Q: The target is dynein axonemal light chain 1, with this sequence: MAKATTIKEALARWEEKTGQRPSEAKEIKLYAQIPPIEKMDASLSMLANCEKLSLSTNCIEKIANLNGLKNLRILSLGRNNIKNLNGLEAVGDTLEELWISYNFIEKLKGIHIMKKLKILYMSNNLVKDWAEFVKLAELPCLEDLVFVGNPLEEKHSAENNWIEEATKRVPKLKKLDGTPVIKGDEEEDN

The starting design is a 66-residue minibinder: DLDERLLKAGKKLLEKGDLSVVNSVFSVVARKAKDPEKVLKKLIKYFEKRKPEFAKYLKWEIKDVS

Predicted complex (target, then binder):
Amino acid sequence: MAKATTIKEALARWEEKTGQRPSEAKEIKLYAQIPPIEKMDASLSMLANCEKLSLSTNCIEKIANLNGLKNLRILSLGRNNIKNLNGLEAVGDTLEELWISYNFIEKLKGIHIMKKLKILYMSNNLVKDWAEFVKLAELPCLEDLVFVGNPLEEKHSAENNWIEEATKRVPKLKKLDGTPVIKGDEEEDN
Amino acid sequence: DLDERLLKAGKKLLEKGDLSVVNSVFSVVARKAKDPEKVLKKLIKYFEKRKPEFAKYLKWEIKDVS
């Protein structure tokens, strides 16, 4: 396989398989293309009605060209080659769920732009510092976080304090790594 | 058929392997199965009582093909 599948080609395959027009569809699945997609190109801009888009299990390096997805609520980018969150600002006003597990993310710069994000699954990335993790507290709606498999989590799980230290820093969490966060003895000194 | 063979192979690999094998099994199923979501749901159901931690990881990861 010498050439990447383009977004245009993936959409053509999807349309043939489903009988739906991409510009009218609310849910579009472009995961695991053969050969893998490498670029989120401008063909994505036609997806104005899309509410759920999966691009997982490809070889995407950069998030891009989401400006046309004015209704996007759920974005799956798991198992790609993504190193940062640049490009997500285009859907920051609408996105409610982001699955971006199994990428190479080290820094959470720009995450605060996600005004409606409730669910963030980002297991098995490369976040190693509390200074990055605390940026998640800037998300006004975040409730459900999966973070297992990041170096930060692995270190503190080995010290038996991951849940305590994480929930102290992002106190609004209702679920962390699949476990409900219990706040019976919460101490709030505002 | 291919999906049944992938299901059988996935069960076998996950029974013997540690948690790191979950990612490999998922990737192969996502790329090769006719219906990856259906295969993964069967794997989740099979492991819920046998290896709950594996089922938990698969439940998170299945969203990538849902």

Where does it sit?

A: It lies across the target's strands and adjoining loops. Binder helix 4 runs past the target's Ser54, Ser56, Ser76, Trp99, Tyr121 and Val148, helix 3 meets target Tyr31, and helices 2 and 4 both reach target Arg79 and Tyr102. All structures and outcomes here come from computation, not from experiment.

Q: What does L13V+S27T do to the starting design?

A: It is predicted to improve binding and becomes the template, the design that further mutations build on. Binder residue 13, in helix 1, has no lasting target contact in either form. In helix 2, Ser27 grazes target Arg79, and the slightly larger Thr27 also brushes target Thr57. Binder Glu61 loses its hydrogen bond to target Tyr102, and binder Lys63 its salt bridge to target Glu97, so the contacts do not readily explain the gain.

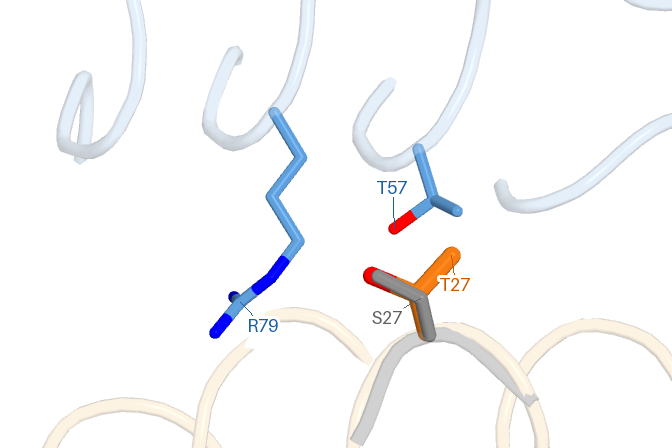
S27T beside target Thr57 and Arg79, with the old side chain in gray, the new one in orange and target residues in blue. Dashes in these pictures mark polar contacts in a single prediction; only those that persist from model to model count as bonds in the text.

Q: And Y57R+E61S, both in helix 4?

A: That pair is predicted to impair binding severely. Binder Tyr57 rests against target Val148, whereas Arg57 only skims target Tyr102 and Asn124. Binder Glu61 lies against target Arg79 and Tyr102 and forms a salt bridge with the arginine, while Ser61 offers it just a hydrogen bond. The binder shifts, plausibly because a nonpolar contact and a charge pair disappear together.

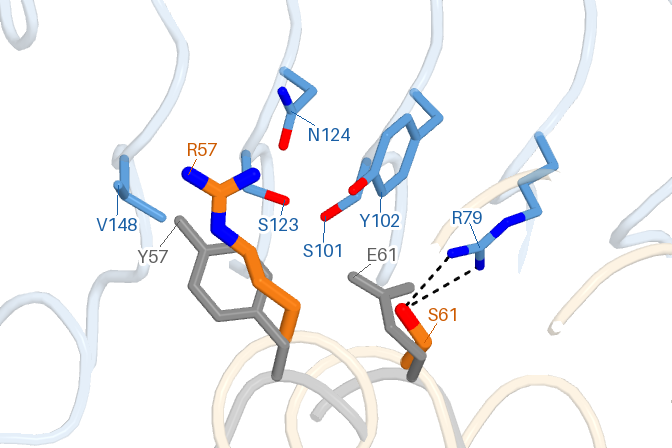
Y57R+E61S with target Arg79, Tyr102, Asn124 and Val148.

Q: How does A30G+K63I fare?

A: It is predicted to be very damaging, and no reliable bound arrangement emerges. In the template, binder Ala30 lightly touches target Tyr31, Ala32 and Thr57, and binder Lys63 lies along target Trp99 and Tyr121. Glycine may loosen helix 2, and branched isoleucine may not replace lysine's long reach.

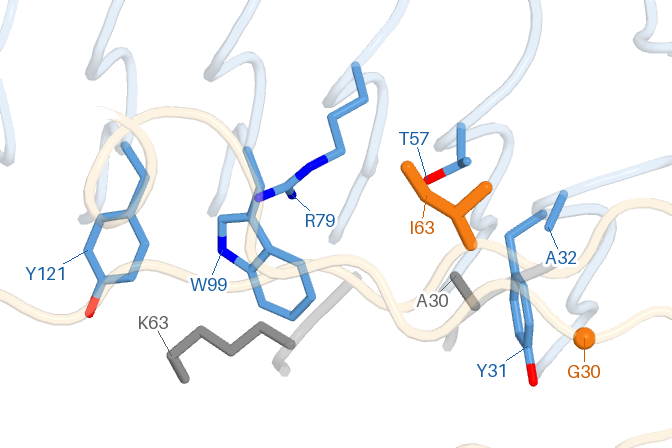
A30G+K63I laid onto the template's pose, near target Tyr31, Thr57, Trp99 and Tyr121.

Q: What about W60V+E61K?

A: Predicted binding suffers badly, and the binder cannot be placed with confidence. The template's Trp60 spreads over target Tyr121, Val146, Val148 and Asp177, a span too wide for valine. Lysine at binder position 61 would put a positive charge where glutamate pairs with target Arg79. Either could account for the loss.

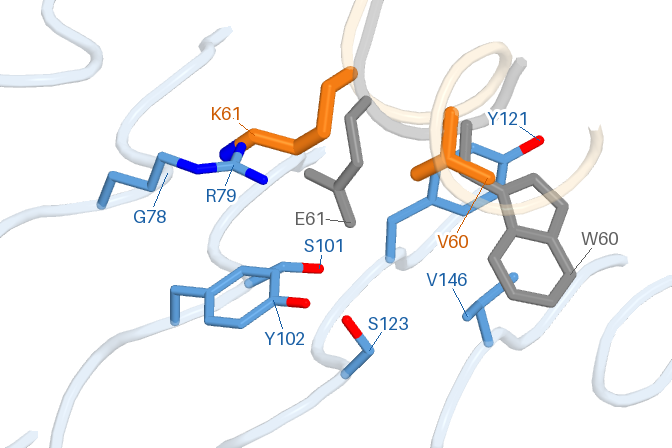
W60V+E61K laid onto the template's pose, near target Arg79, Tyr102, Tyr121 and Val146.

Q: What comes of F26H+F54Q?

A: This design is predicted to be advantageous and takes over as the template. Binder His26 leans on target Arg79 as phenylalanine does, but with a smaller, more polar ring. Binder residue 54, in helix 4, has no steady target contact before or after. Binder Lys63 regains its salt bridge to target Glu97 while leaving Tyr121, and binder Ser66 loses a backbone hydrogen bond to target Lys52. Neither mutation can be credited alone.

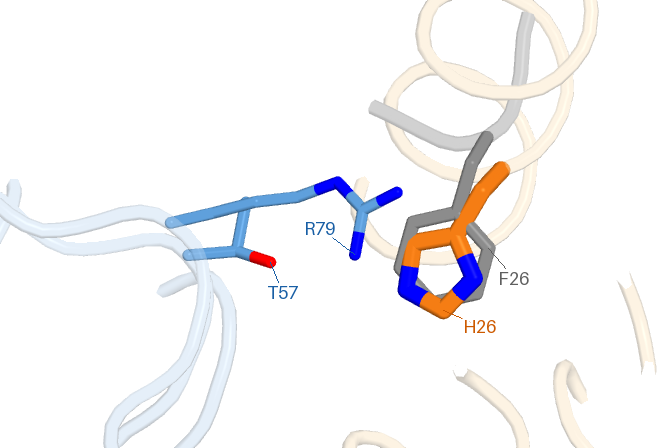
F26H beside target Thr57 and Arg79.

Q: And L19V+S24T+K32L, all in helix 2?

A: Together they are predicted to improve binding, and all three are carried into the new template. None of these binder positions holds a steady target contact, before or after. The effect may come through the binder's own packing, but the interface offers no explanation.

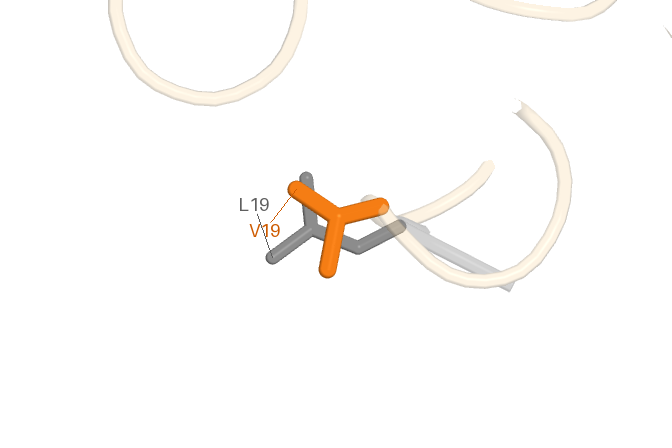
L19V, with no target residue close enough to be drawn.

Q: What happens with K8E+E53K?

A: The swap is predicted to be tolerated, with essentially no change, so the template stays. Binder positions 8, in helix 1, and 53, in helix 4, lack lasting target contacts with either charge, and the opposite reversals preserve the net charge.

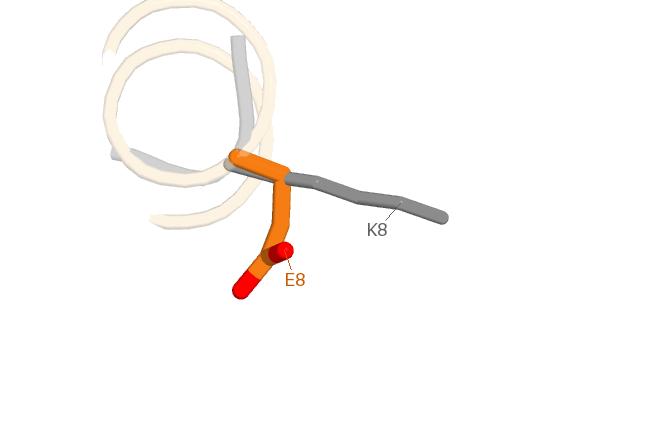
K8E, with no target residue near enough to appear.

Q: How about K59N+D64I?

A: A large loss of binding is predicted. Binder Asp64 hydrogen-bonds to target Ser76, forms a salt bridge with Arg79, and bonds through its backbone to Ser54 and Ser56. Ile64 stays against Ser56 but keeps only the backbone bond to Ser54. Binder Glu61 also loses its hold on target Arg79, and Asn59 gives up lysine's faint touch on target Trp99. A hydrocarbon side chain probably suits this polar spot poorly.

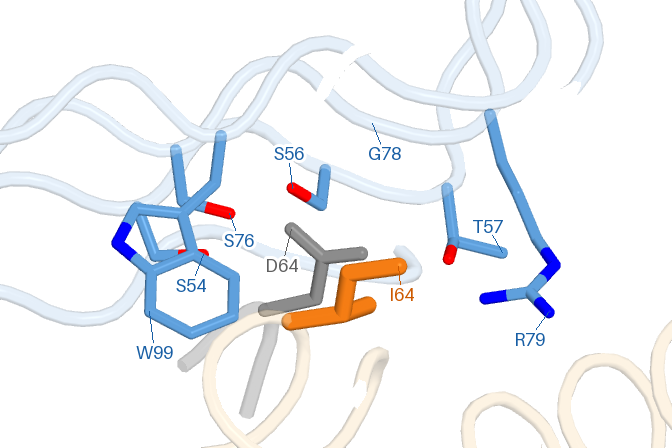
D64I among target Ser54, Ser56, Ser76 and Arg79.

Q: What does E37Q+E61D+D64N give?

A: It is predicted to be highly damaging, with no dependable model of the complex. In the template, binder Glu37 in helix 3 pairs with target Lys29, while binder Glu61 and Asp64 pair with target Arg79. The amides remove two of those charges, and aspartate shortens the third side chain. Mild as each looks, together they may undermine all these salt bridges.

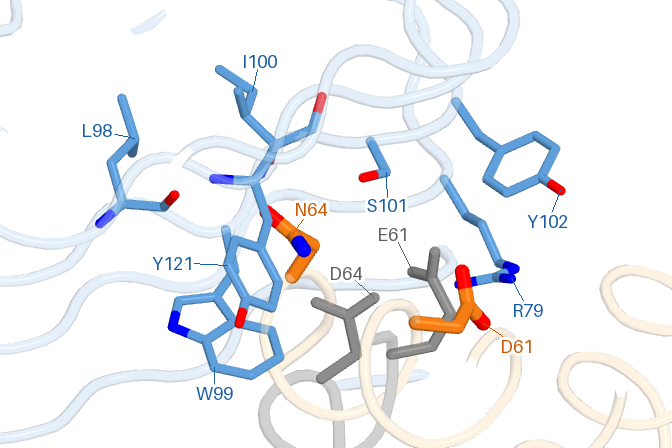
E61D and D64N laid onto the template's pose, near target Arg79, Trp99 and Tyr102.

Q: And A30I+D64F+S66E?

A: These are predicted to impair binding strongly. Binder Ile30 presses more fully on target Ala32 and Thr57, Phe64 adds contact with target Gly78, Trp99 and Ser101, and Glu66 makes a backbone hydrogen bond to target Lys52. However, aspartate's bonds to target Ser76 and Arg79 vanish, and binder Pro36, Tyr57 and Glu61 lose their packing against target Tyr31, Val148 and Arg79, respectively. The added bulk seems to cost more than it brings.

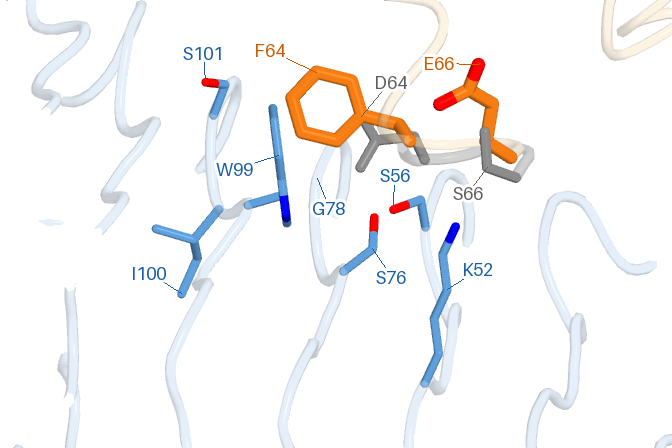
D64F and S66E with target Lys52, Ser76, Gly78, Trp99 and Ser101.

Q: What of P36L+E37D, in helix 3?

A: The pair is predicted to be very damaging, leaving the binder's placement uncertain. The template's Pro36 sits against target Tyr31, and its Glu37 reaches target Lys29. Proline fits well against aromatic rings and at the start of a helix, so leucine may disturb both roles, though the shorter acid could also contribute.

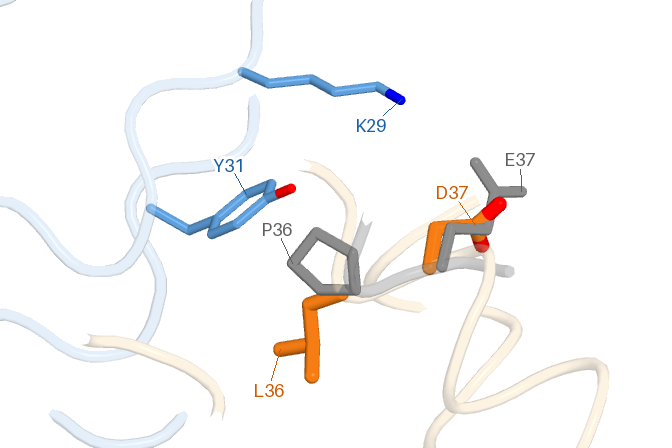
P36L+E37D laid onto the template's pose, beside target Lys29 and Tyr31.

Q: What if E37D comes with S66E instead?

A: Binding is again predicted to fall steeply. Binder Asp37 keeps the salt bridge to target Lys29. At the binder's tail, Ser66 grazes target Lys29 and Lys52, and Glu66 only Lys52. Such small contact differences do not explain so large a drop.

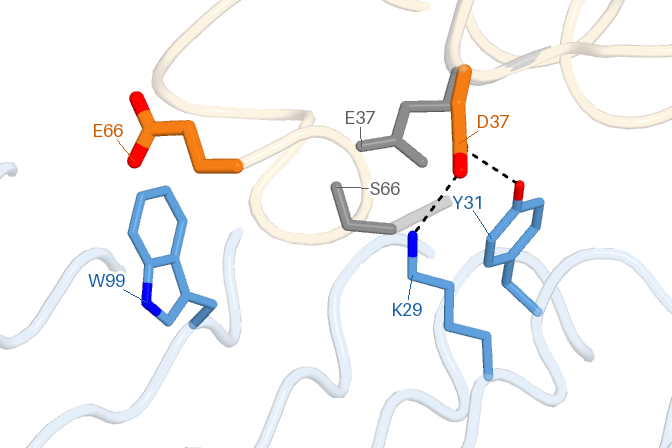
E37D+S66E with the old binder laid onto the new pose, near target Lys29, Tyr31 and Trp99.

Q: What does V13L+L32K do, restoring two starting residues?

A: It is predicted to impair binding greatly. Neither binder position has a steady target contact in either form, yet the binder moves on the target. This suggests that Val13, Leu32 or both matter indirectly, perhaps by shaping how the helices sit together.

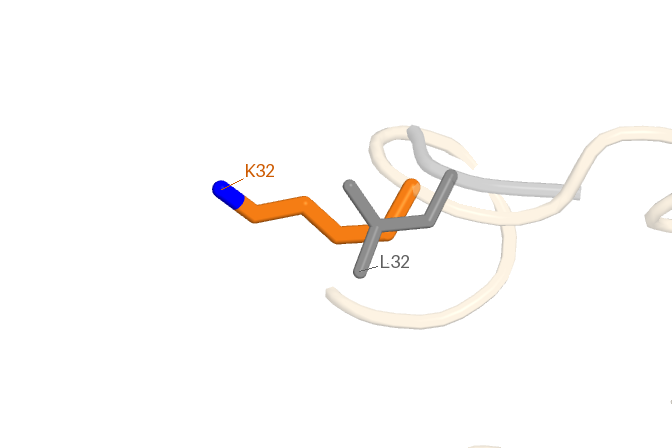
L32K, with no target residue close enough to be shown.

Q: How does N23E+H26F+D64E turn out?

A: It is predicted to be strongly damaging. Binder Glu23 turns asparagine's hydrogen bond to target Arg79 into a salt bridge and stays against target Tyr102, while Phe26 rests on Arg79 as histidine does. The longer Glu64 reaches target Trp99 and the Gly78 backbone but loses Ser76 and Arg79, and binder Lys63 loses its salt bridge to target Glu97. The acid's exact reach at position 64 may matter as much as its charge.

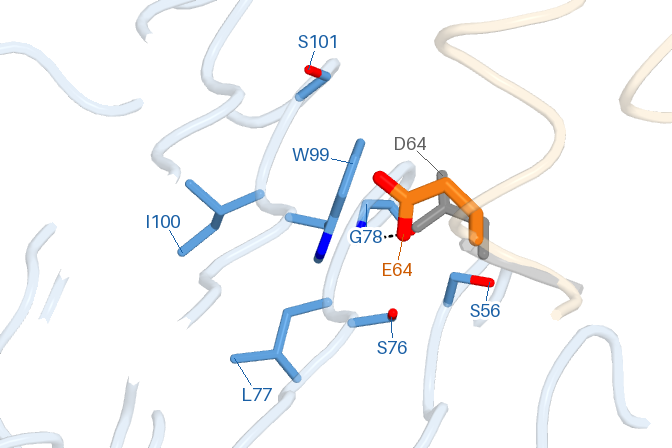
D64E among target Ser56, Ser76, Gly78 and Trp99.

Q: And H26R+K56R?

A: The prediction is for much weaker binding. Binder Arg26 gains a hydrogen bond to target Thr57 but brings a positive charge close to target Arg79. Binder Arg56 merely brushes target Asp177, as lysine does, along with Gly178. Binder Glu61 no longer lies against target Arg79 and Tyr102, and binder Tyr57 leaves target Val148. Repulsion between the arginines is a plausible cause.

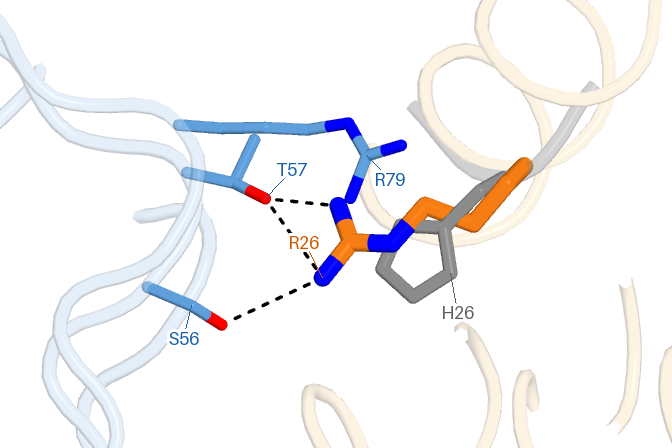
H26R beside target Ser56, Thr57 and Arg79.

Q: What about A30W+K59F?

A: This design is predicted to impair binding severely and yields no trustworthy complex. In the template, binder Ala30 just reaches target Tyr31, Ala32 and Thr57, and binder Lys59 skims target Trp99. Tryptophan may be too large for alanine's space, although the phenylalanine could share the blame.

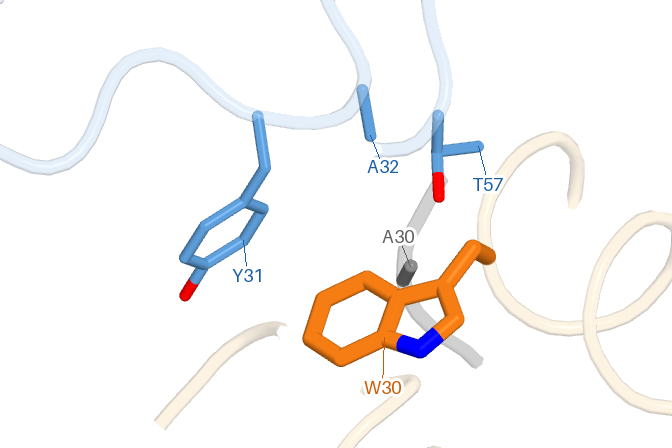
A30W near target Tyr31, Ala32 and Thr57.

Q: Which design is best overall?

A: The template carrying L13V+L19V+S24T+F26H+S27T+K32L+F54Q, which has a confidently modelled interface and is predicted to bind far better than the start. Its sequence is: DLDERLLKAGKKVLEKGDVSVVNTVHTVVARLAKDPEKVLKKLIKYFEKRKPEQAKYLKWEIKDVS

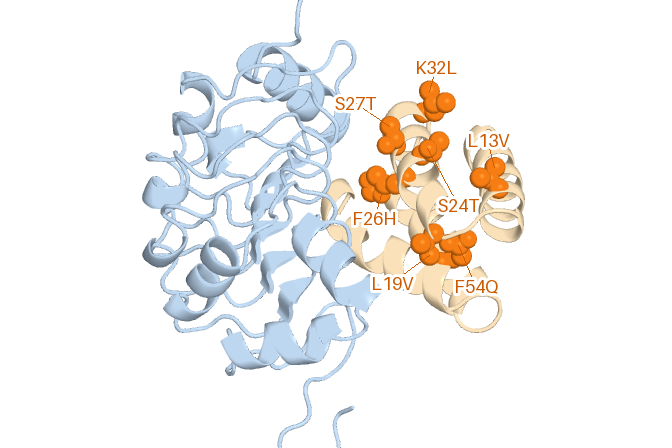
The whole final complex, with the target in pale blue, the binder in pale orange and the side chains that differ from the start as orange spheres.

Q: What does this target want from a binder?

A: The predictions favor surrounding target Arg79 with acids and neutral polar groups: binder Glu61 and Asp64 for salt bridges, Asn23 for a hydrogen bond and His26 for a ring against it. Asp64 also fits the target's Ser54, Ser56 and Ser76. Large aromatics, binder Trp60 and Tyr57, suit the patch around target Val148. Binder Pro36 and Val65 supply nonpolar contact with target Tyr31, while binder Glu37 and Lys63 complement target Lys29 and Glu97. Away from the interface, the predictions favor keeping binder Val13 and Leu32.

They disfavor positive charge near target Arg79, shrinking the binder's aromatics at 57 and 60, replacing its Asp64, Glu61, Pro36 or Glu37, and putting glycine or a bulky residue in place of its Ala30. Because every design combines mutations, these preferences for single positions remain inferences.